Mutating a minibinder against a Chloroflexota protein

The target is a pyridoxamine 5'-phosphate oxidase N-terminal domain-containing protein from Chloroflexota: MSRRRNPARWRAIEARLSRESTIWLATVRADGRPHLVPLWYVWLDEKLYVCTGSRTQKYTNMYNNQNVALALPDAANVVVIEGEAHTAGRALVESLAEHFYHKYEWDFRYDETADWRLIEITPFKIMAWGDGYDGQEGIRVW

The starting design is a 65-residue minibinder: MTQEEKEAFMDEFFEVMGLHEAALAAGRDDAETQRLRARQNALYKELGDNPELMAEHDKYESRSH

Modelled complex:
């Protein structure tokens, strides 16, 4: 809804999501403590994709509690996302692997350092403020 | 807990989670899939209730890409 009321602002937010190299991901541990790490990501079709090893804290956290928050690194030009994390559908794996390769020269299908899982994060709230933004609260993606 | 007991817990925890994930990916909802879900939930609760297991779980990090 906010994106339809303010399309230039939404295009600016999407442009930043497309070009940034890293994002901070917050997940919830089994004991309720937050876990916060930076990682690579792809923004595609209004969803955010990350790759995690299946034997990691962040994978455990997202598998058992799908609520996540994310933030781009620039604290002066803020983008904050709240969303739900789910294992990406198998049909997306080849396409997303190509997007990760194009962005990072890295293909998770062939990296033997971990048992990589592709995670799809569906935003339900995006907030942005700073230079070039109106300081409005979140936007609904659906 | 001994170190061996903590490691055995972690091995079962990741194995059960992986088996449950594979069953869901295959579209299964049979009795074995339901048993895996229940076991995974029980292990997850035990992990969260046990500071020694949480400390062991904290060791499971990978390089972020």
């Amino acid at each position: 809804m906010s994106r339809r009321r303010n399309p230039a602002r939404w295009r600016a937010i999407e442009a930043r999501l497309s070009r940034e190299s890293t994002i901070w991901l917050a997940t919830v541990r089994a004991d309720g403590r937050p876990h916060l790490v930076p990682l690579w990501y792809v923004w595609l079709d209004e969803k955010l994709y990350v790759c995690t090893g299946s034997r990691t804290q962040k994978y455990t956290n997202m598998y058992n509690n799908q609520n996540v928050a994310l933030a781009l690194p620039d604290a002066a030009n803020v983008v904050v996302i709240e969303g739900e994390a789910h294992t990406a559908g198998r049909a997306l794996v080849e396409s997303l692997a190509e997007h990760f390769y194009h962005k990072y020269e890295w293909d998770f299908r062939y990296d033997e350092t971990a048992d990589w899982r592709l995670i799809e994060i569906t935003p339900f709230k995006i907030m942005a403020w700073g230079d070039g933004y109106d300081g409005q609260e979140g936007i609904r993606v659906w | 807990m001994t170190q061996e007991e903590k490691e055995a817990f972690m091995d079962e925890f990741f194995e059960v989670m992986g088996l449950h994930e594979a069953a869901l990916a295959a579209g299964r909802d049979d009795a074995e899939t339901q048993r895996l879900r229940a076991r995974q939930n029980a292990l997850y609760k035990e992990l969260g209730d046990n500071p020694e297991l949480m400390a062991e779980h904290d060791k499971y990090e990978s390089r972020s890409h």

The site includes a target helix carrying Q57, K58, Y59, T60, Y63 and N64. Nearby strands contribute R29, R33, H35, V37, P38, W116 and R117, and loops add A30, D31, W40, R55 and W106. The binder meets this arginine-rich, partly aromatic surface with three helices and a C-terminal tail.

Every structure and outcome here comes from computation, with nothing measured at the bench. Each variant is compared with its parent, the best design so far. From here on, residues belong to the binder unless marked as the target's.

The first variant combines E21D in helix 1 with E61L in the tail, and predicted affinity is lower. The shorter aspartate keeps the salt bridge to target R117 but no longer packs against it. L61 settles on target T56 and Q57, while H57 loses its hydrogen bond to target T60. Either mutation could be responsible.

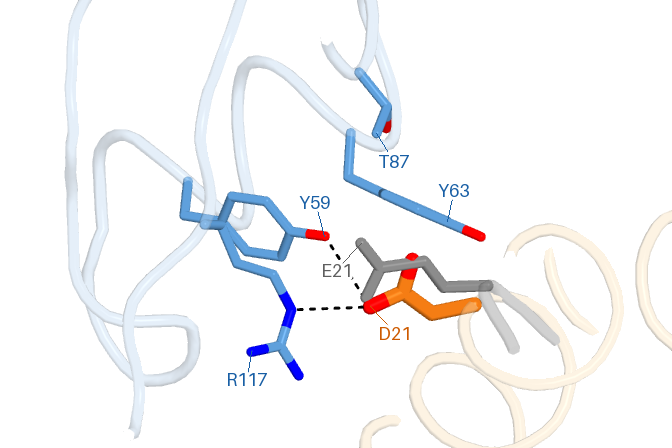
E21D, with the old side chain in gray, the new in orange, and target residues including Y59, Y63 and R117 in blue. These views use one predicted model apiece and draw its polar contacts as dashes; the discussion ignores those that don't recur across predictions.

E21N, paired with G48D in helix 2, is predicted to diminish binding sharply. The complex cannot be modelled reliably, so explanations are tentative. Asparagine removes the charge that paired with target R117, and D48 may bring an acid too near target D31.

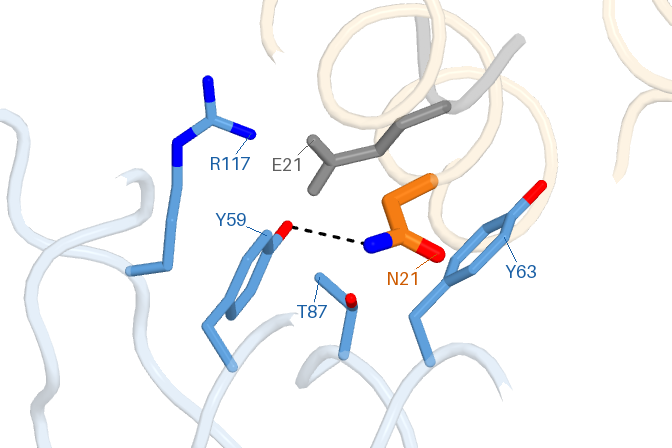
E21N with target Y59, Y63 and R117.

H20L in helix 1 and M54L in helix 3 are together predicted to boost binding, and both carry forward. L20 gives up a hydrogen bond to target Y63, while L54 stays against target D31 but leaves target R29. D58 now reaches target Q57 through its side chain and loses its salt bridge to target R33. These exchanges do not clearly explain the gain.

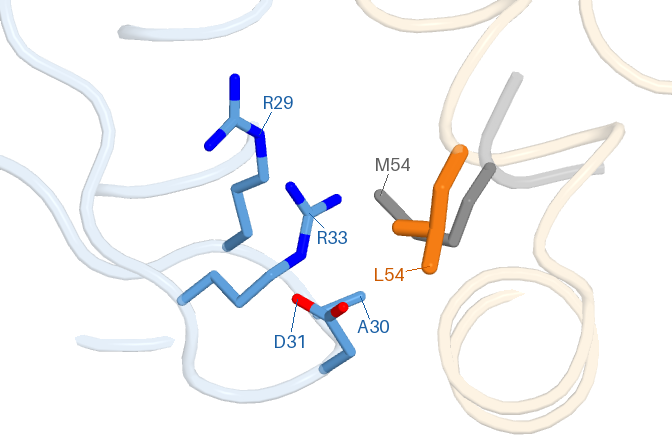
M54L with target R29, D31 and R33.

With R63W alone in the tail, predicted affinity is higher, making this the new parent. The arginine had no lasting partner, whereas tryptophan lies against target P38. Aromatic rings pack well on proline, and shedding a positive charge may also help near so many target arginines.

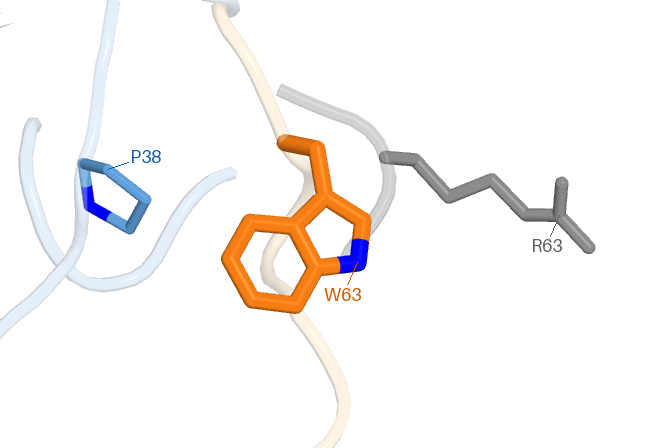
R63W beside target P38, with the old binder overlaid on the new pose.

L47E in helix 2 plus D58N in helix 3 gives much lower predicted affinity. The packing of L47 on target A30 is lost, as are the salt bridge from D58 to target R29 and its hydrogen bond to target Q57. A nonpolar contact and a charge pair disappear together, so their costs cannot be separated.

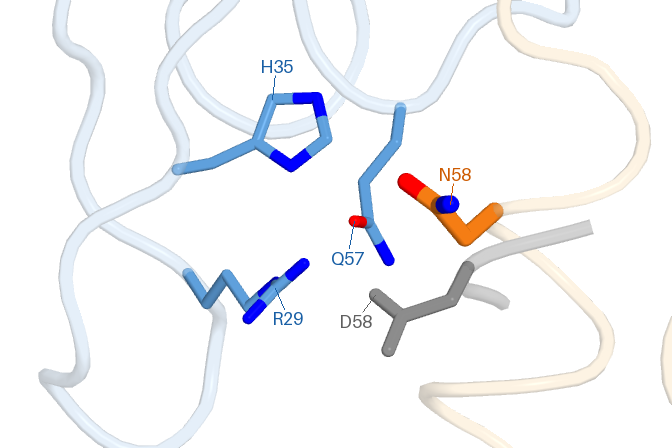
D58N with target R29, H35 and Q57.

On its own, L54Y is predicted to diminish binding greatly. The tyrosine rests on target R33 instead of target D31, and helix 1 loses contacts with target R55 and R117. The larger ring may disturb how the helices sit.

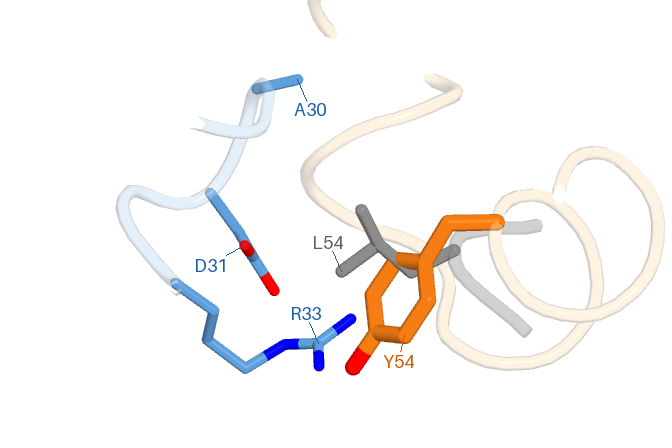
L54Y with target A30, D31 and R33.

For the tail mutations W63N and S64N, predicted affinity is far lower. Neither asparagine holds on to the target. Packing on target P38 and W40 goes, along with the backbone hydrogen bond between S64 and target W40. E61 also loses contacts, suggesting a wider loosening of the tail.

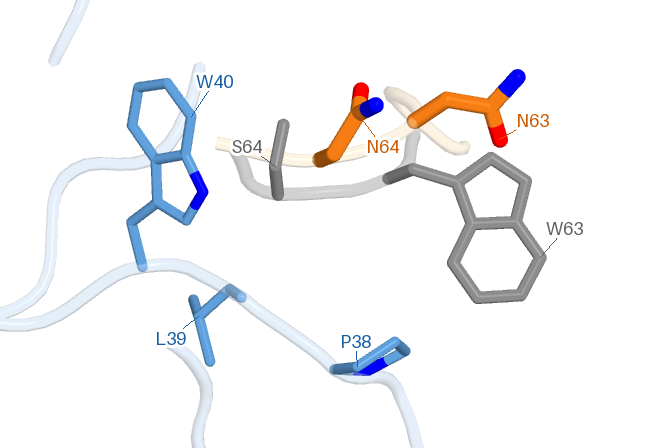
W63N and S64N with target P38, L39 and W40.

Combining the reversion L20H with H65F at the tail's tip leaves predicted affinity about the same, so the parent stays. H20 recovers its hydrogen bond to target Y63. F65 keeps target W106 but loses target W40, W116 and T52. The effects may cancel, or both may be small.

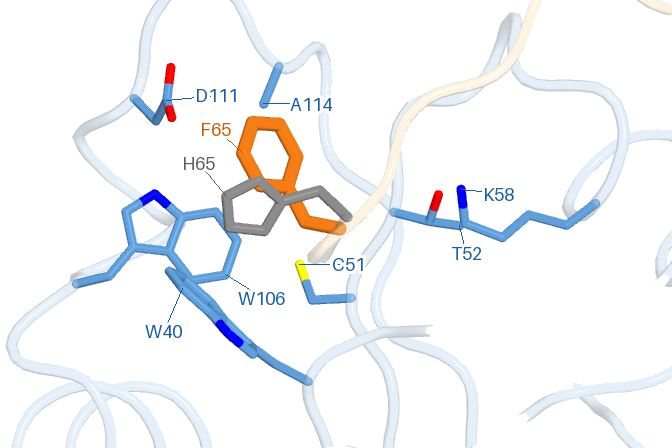
H65F with target W40, T52, K58 and W106.

Y44H in helix 2 with H65Y makes little difference to predicted binding, and neither is kept. H44 covers target A30 and N64 as tyrosine did, and Y65 retains target W40 and W106, though not target W116. Both positions seem to accept another ring.

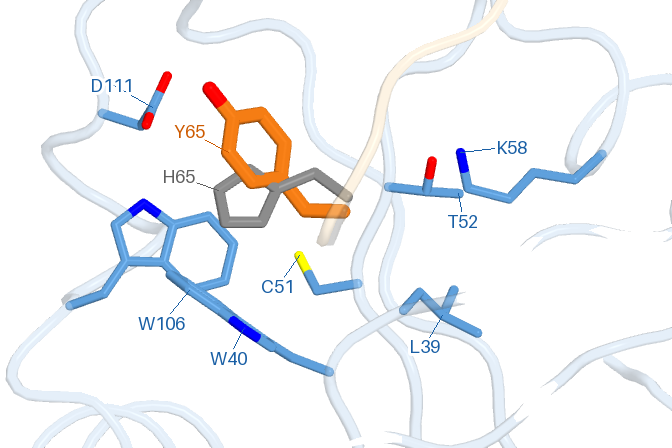
H65Y with target W40, K58 and W106.

Q40H in helix 2 and S64T in the tail are predicted to boost binding, and both join the parent. H40 preserves the hydrogen bond to target N64, and T64 preserves the backbone pairing and packing with target W40. The visible gain is elsewhere, a hydrogen bond from E61 to target H35. That bond also appeared in variants that did not improve, so it is at most a partial explanation.

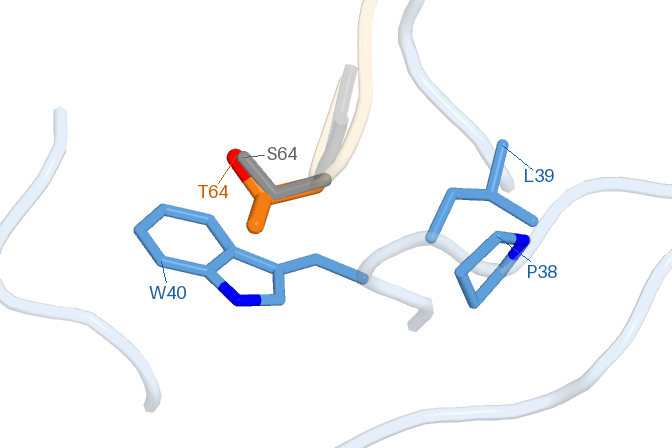
S64T with target P38, L39 and W40.

When D11K in helix 1 accompanies H40S, predicted affinity is lower. Lysine replaces the acid that paired with target R55, and serine is probably too short to reach target N64. Neither finds a stable new contact.

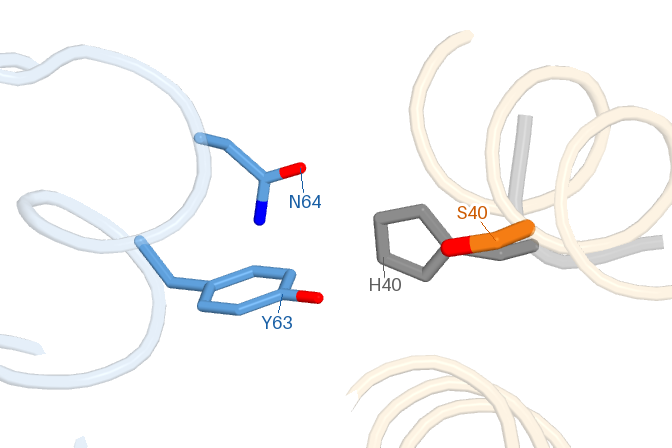
H40S with target Y63 and N64.

F14Y and M17F, both in helix 1, leave predicted binding essentially level and are not retained. The new hydroxyl of Y14 allows hydrogen bonds to target T60 and the backbone of target T56. F17 covers target Y59, T60 and Y63 as methionine did. The added bonds may only repay the cost of taking a hydroxyl out of water.

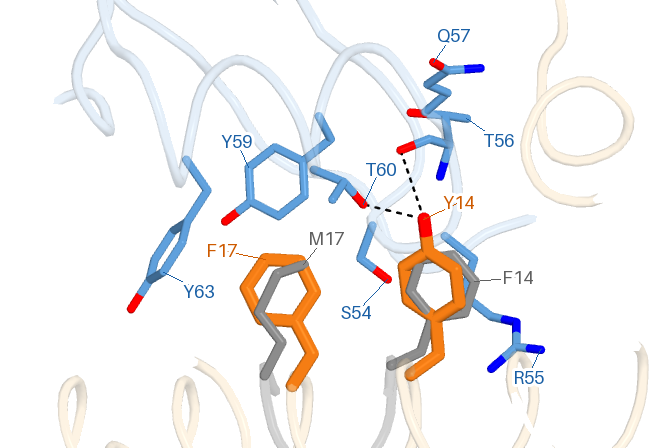
F14Y and M17F with target R55, T56, Y59, T60 and Y63.

With M17R and T64P, predicted affinity is about unchanged, and the parent stands. The long arginine still lies along target Y59 and Y63 while hydrogen bonding to target S54 and T60. Proline keeps the backbone bond to target W40, presumably through its carbonyl. The salt bridge from D11 to target R55 disappears without an evident net cost.

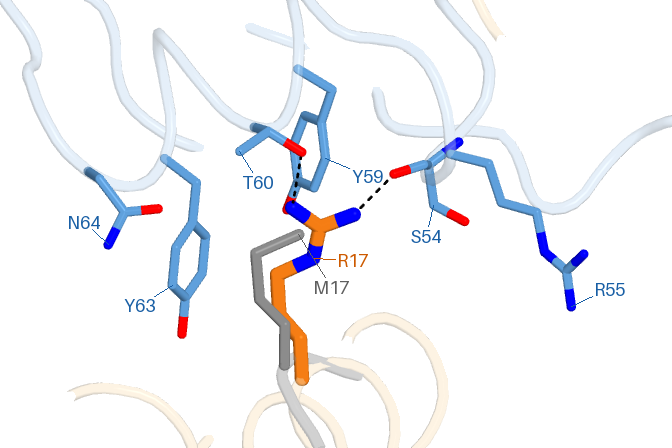
M17R with target S54, Y59, T60 and Y63.

The single mutation H57Y in helix 3 is predicted to diminish binding steeply. Tyrosine still packs against target Q57 and T60, but its hydrogen bond goes to target N61 instead of target T60. Histidine's compact ring probably suits the spacing here better.

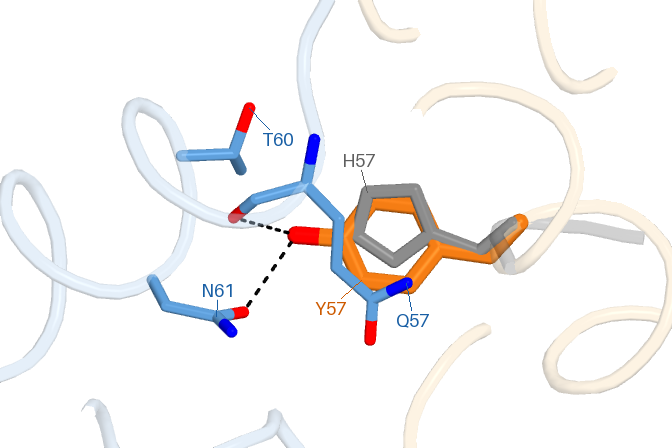
H57Y with target Q57, T60 and N61.

Pairing M17F with T64P hardly moves predicted affinity, and the pair is set aside. F17 contacts target Y59 and Y63 but not target T60, and P64 again holds target W40. Both positions appear tolerant while those main contacts survive.

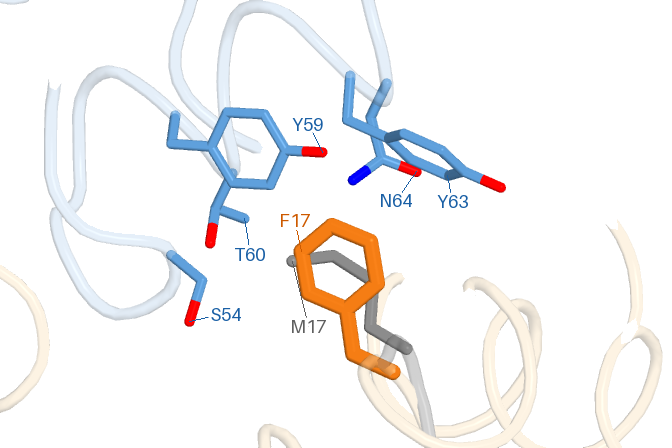
M17F with target Y59, T60 and Y63.

W63Y is predicted to bind about as well as the parent, which is retained. In this parent the tryptophan only grazes target P38, while tyrosine sits against it. Either ring seems adequate, so part of the earlier R63W gain may have come from removing arginine.

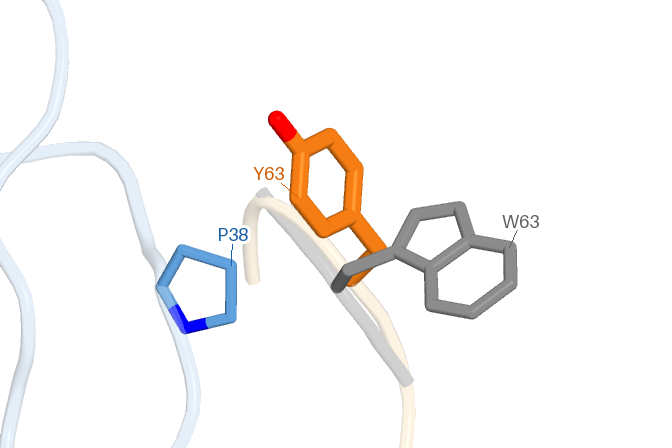
W63Y beside target P38.

L47F with the tail mutation S62V lowers predicted affinity. F47 still rests on target A30, but V62 loses the backbone hydrogen bond to target K58. D58 also loses its salt bridge to target R29, and Y60 its backbone pairing with target Q57. New contacts around target R55 and Q57 apparently do not compensate.

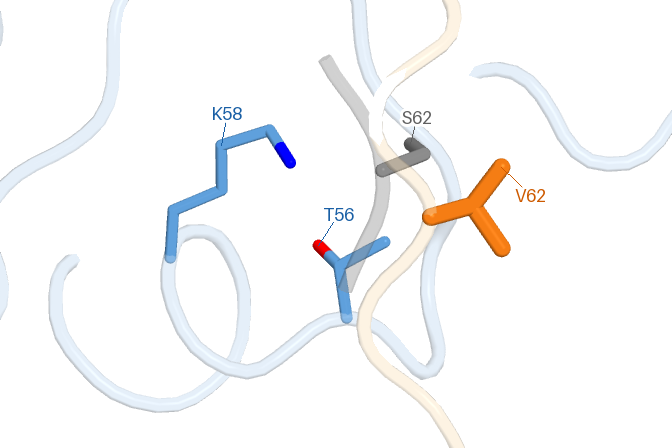
S62V with target T56 and K58.

Together, L54F and E61Q are predicted to diminish binding severely. E61 had a salt bridge to target K58, a hydrogen bond to target H35 and packing on target V37, and glutamine keeps none of them. F54 reaches target R33, as Y54 did. The binder shifts and T64 leaves target W40, plausibly because of the added bulk, the lost charge or both.

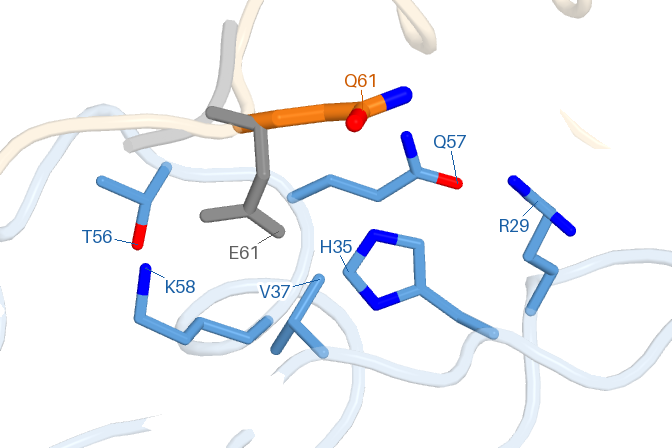
E61Q with target H35, V37, Q57 and K58.

For M17E plus H57Q, predicted affinity is lower. E17 trades packing on target Y59 and T60 for hydrogen bonds to target T60 and N64, while H40 loses its own bond to target N64. The binder's new glutamine keeps the hydrogen bond to target T60, which may be why this variant suffers less than H57Y.

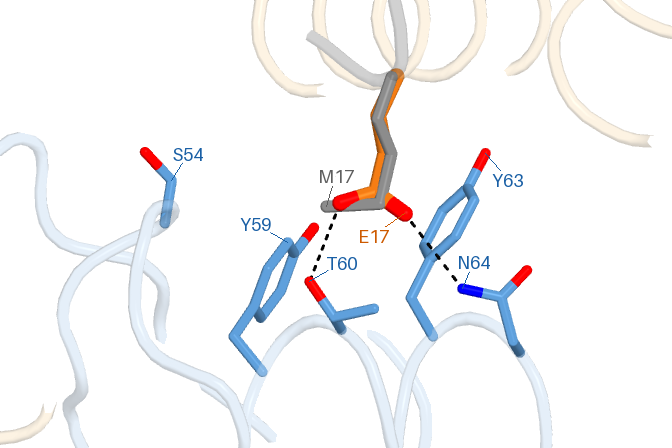
M17E with target Y59, T60, Y63 and N64.

The best design carries H20L, Q40H, M54L, R63W and S64T. Its interface is confidently modelled, and its predicted affinity is far higher than the starting design's: MTQEEKEAFMDEFFEVMGLLEAALAAGRDDAETQRLRARHNALYKELGDNPELLAEHDKYESWTH

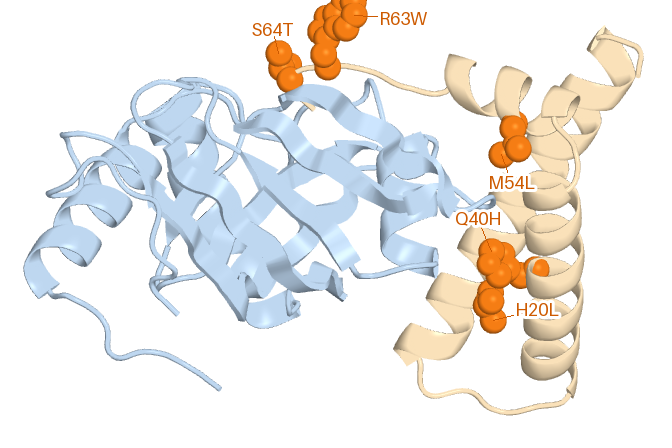
The final complex, with the target in pale blue, the binder in pale orange and the mutated side chains as orange spheres.

Against this target, the predictions favor acids facing the basic residues: E21 for target R117, D58 for target R29 and E61 for target K58. Variants replacing them all fare worse, though each carries a second mutation. The pairing of D11 with target R55 looks more dispensable.

On the helices, the predictions favor leucine over an aromatic ring at 54 and histidine over tyrosine at 57, the clearest substitutions to avoid. F13, F14, Y44 and L47 supply packing, and position 40 seems to need a polar side chain long enough to reach target N64. Position 17 accepts methionine, phenylalanine or arginine, all of which cover target Y59 and Y63.

In the tail, they favor an aromatic residue at 63 near target P38, threonine or proline at 64 to keep the backbone paired with target W40, and a ring at 65 against target W106. Changes that detach this tail are best avoided, and an extra hydrogen bond is not by itself a reason to expect tighter binding.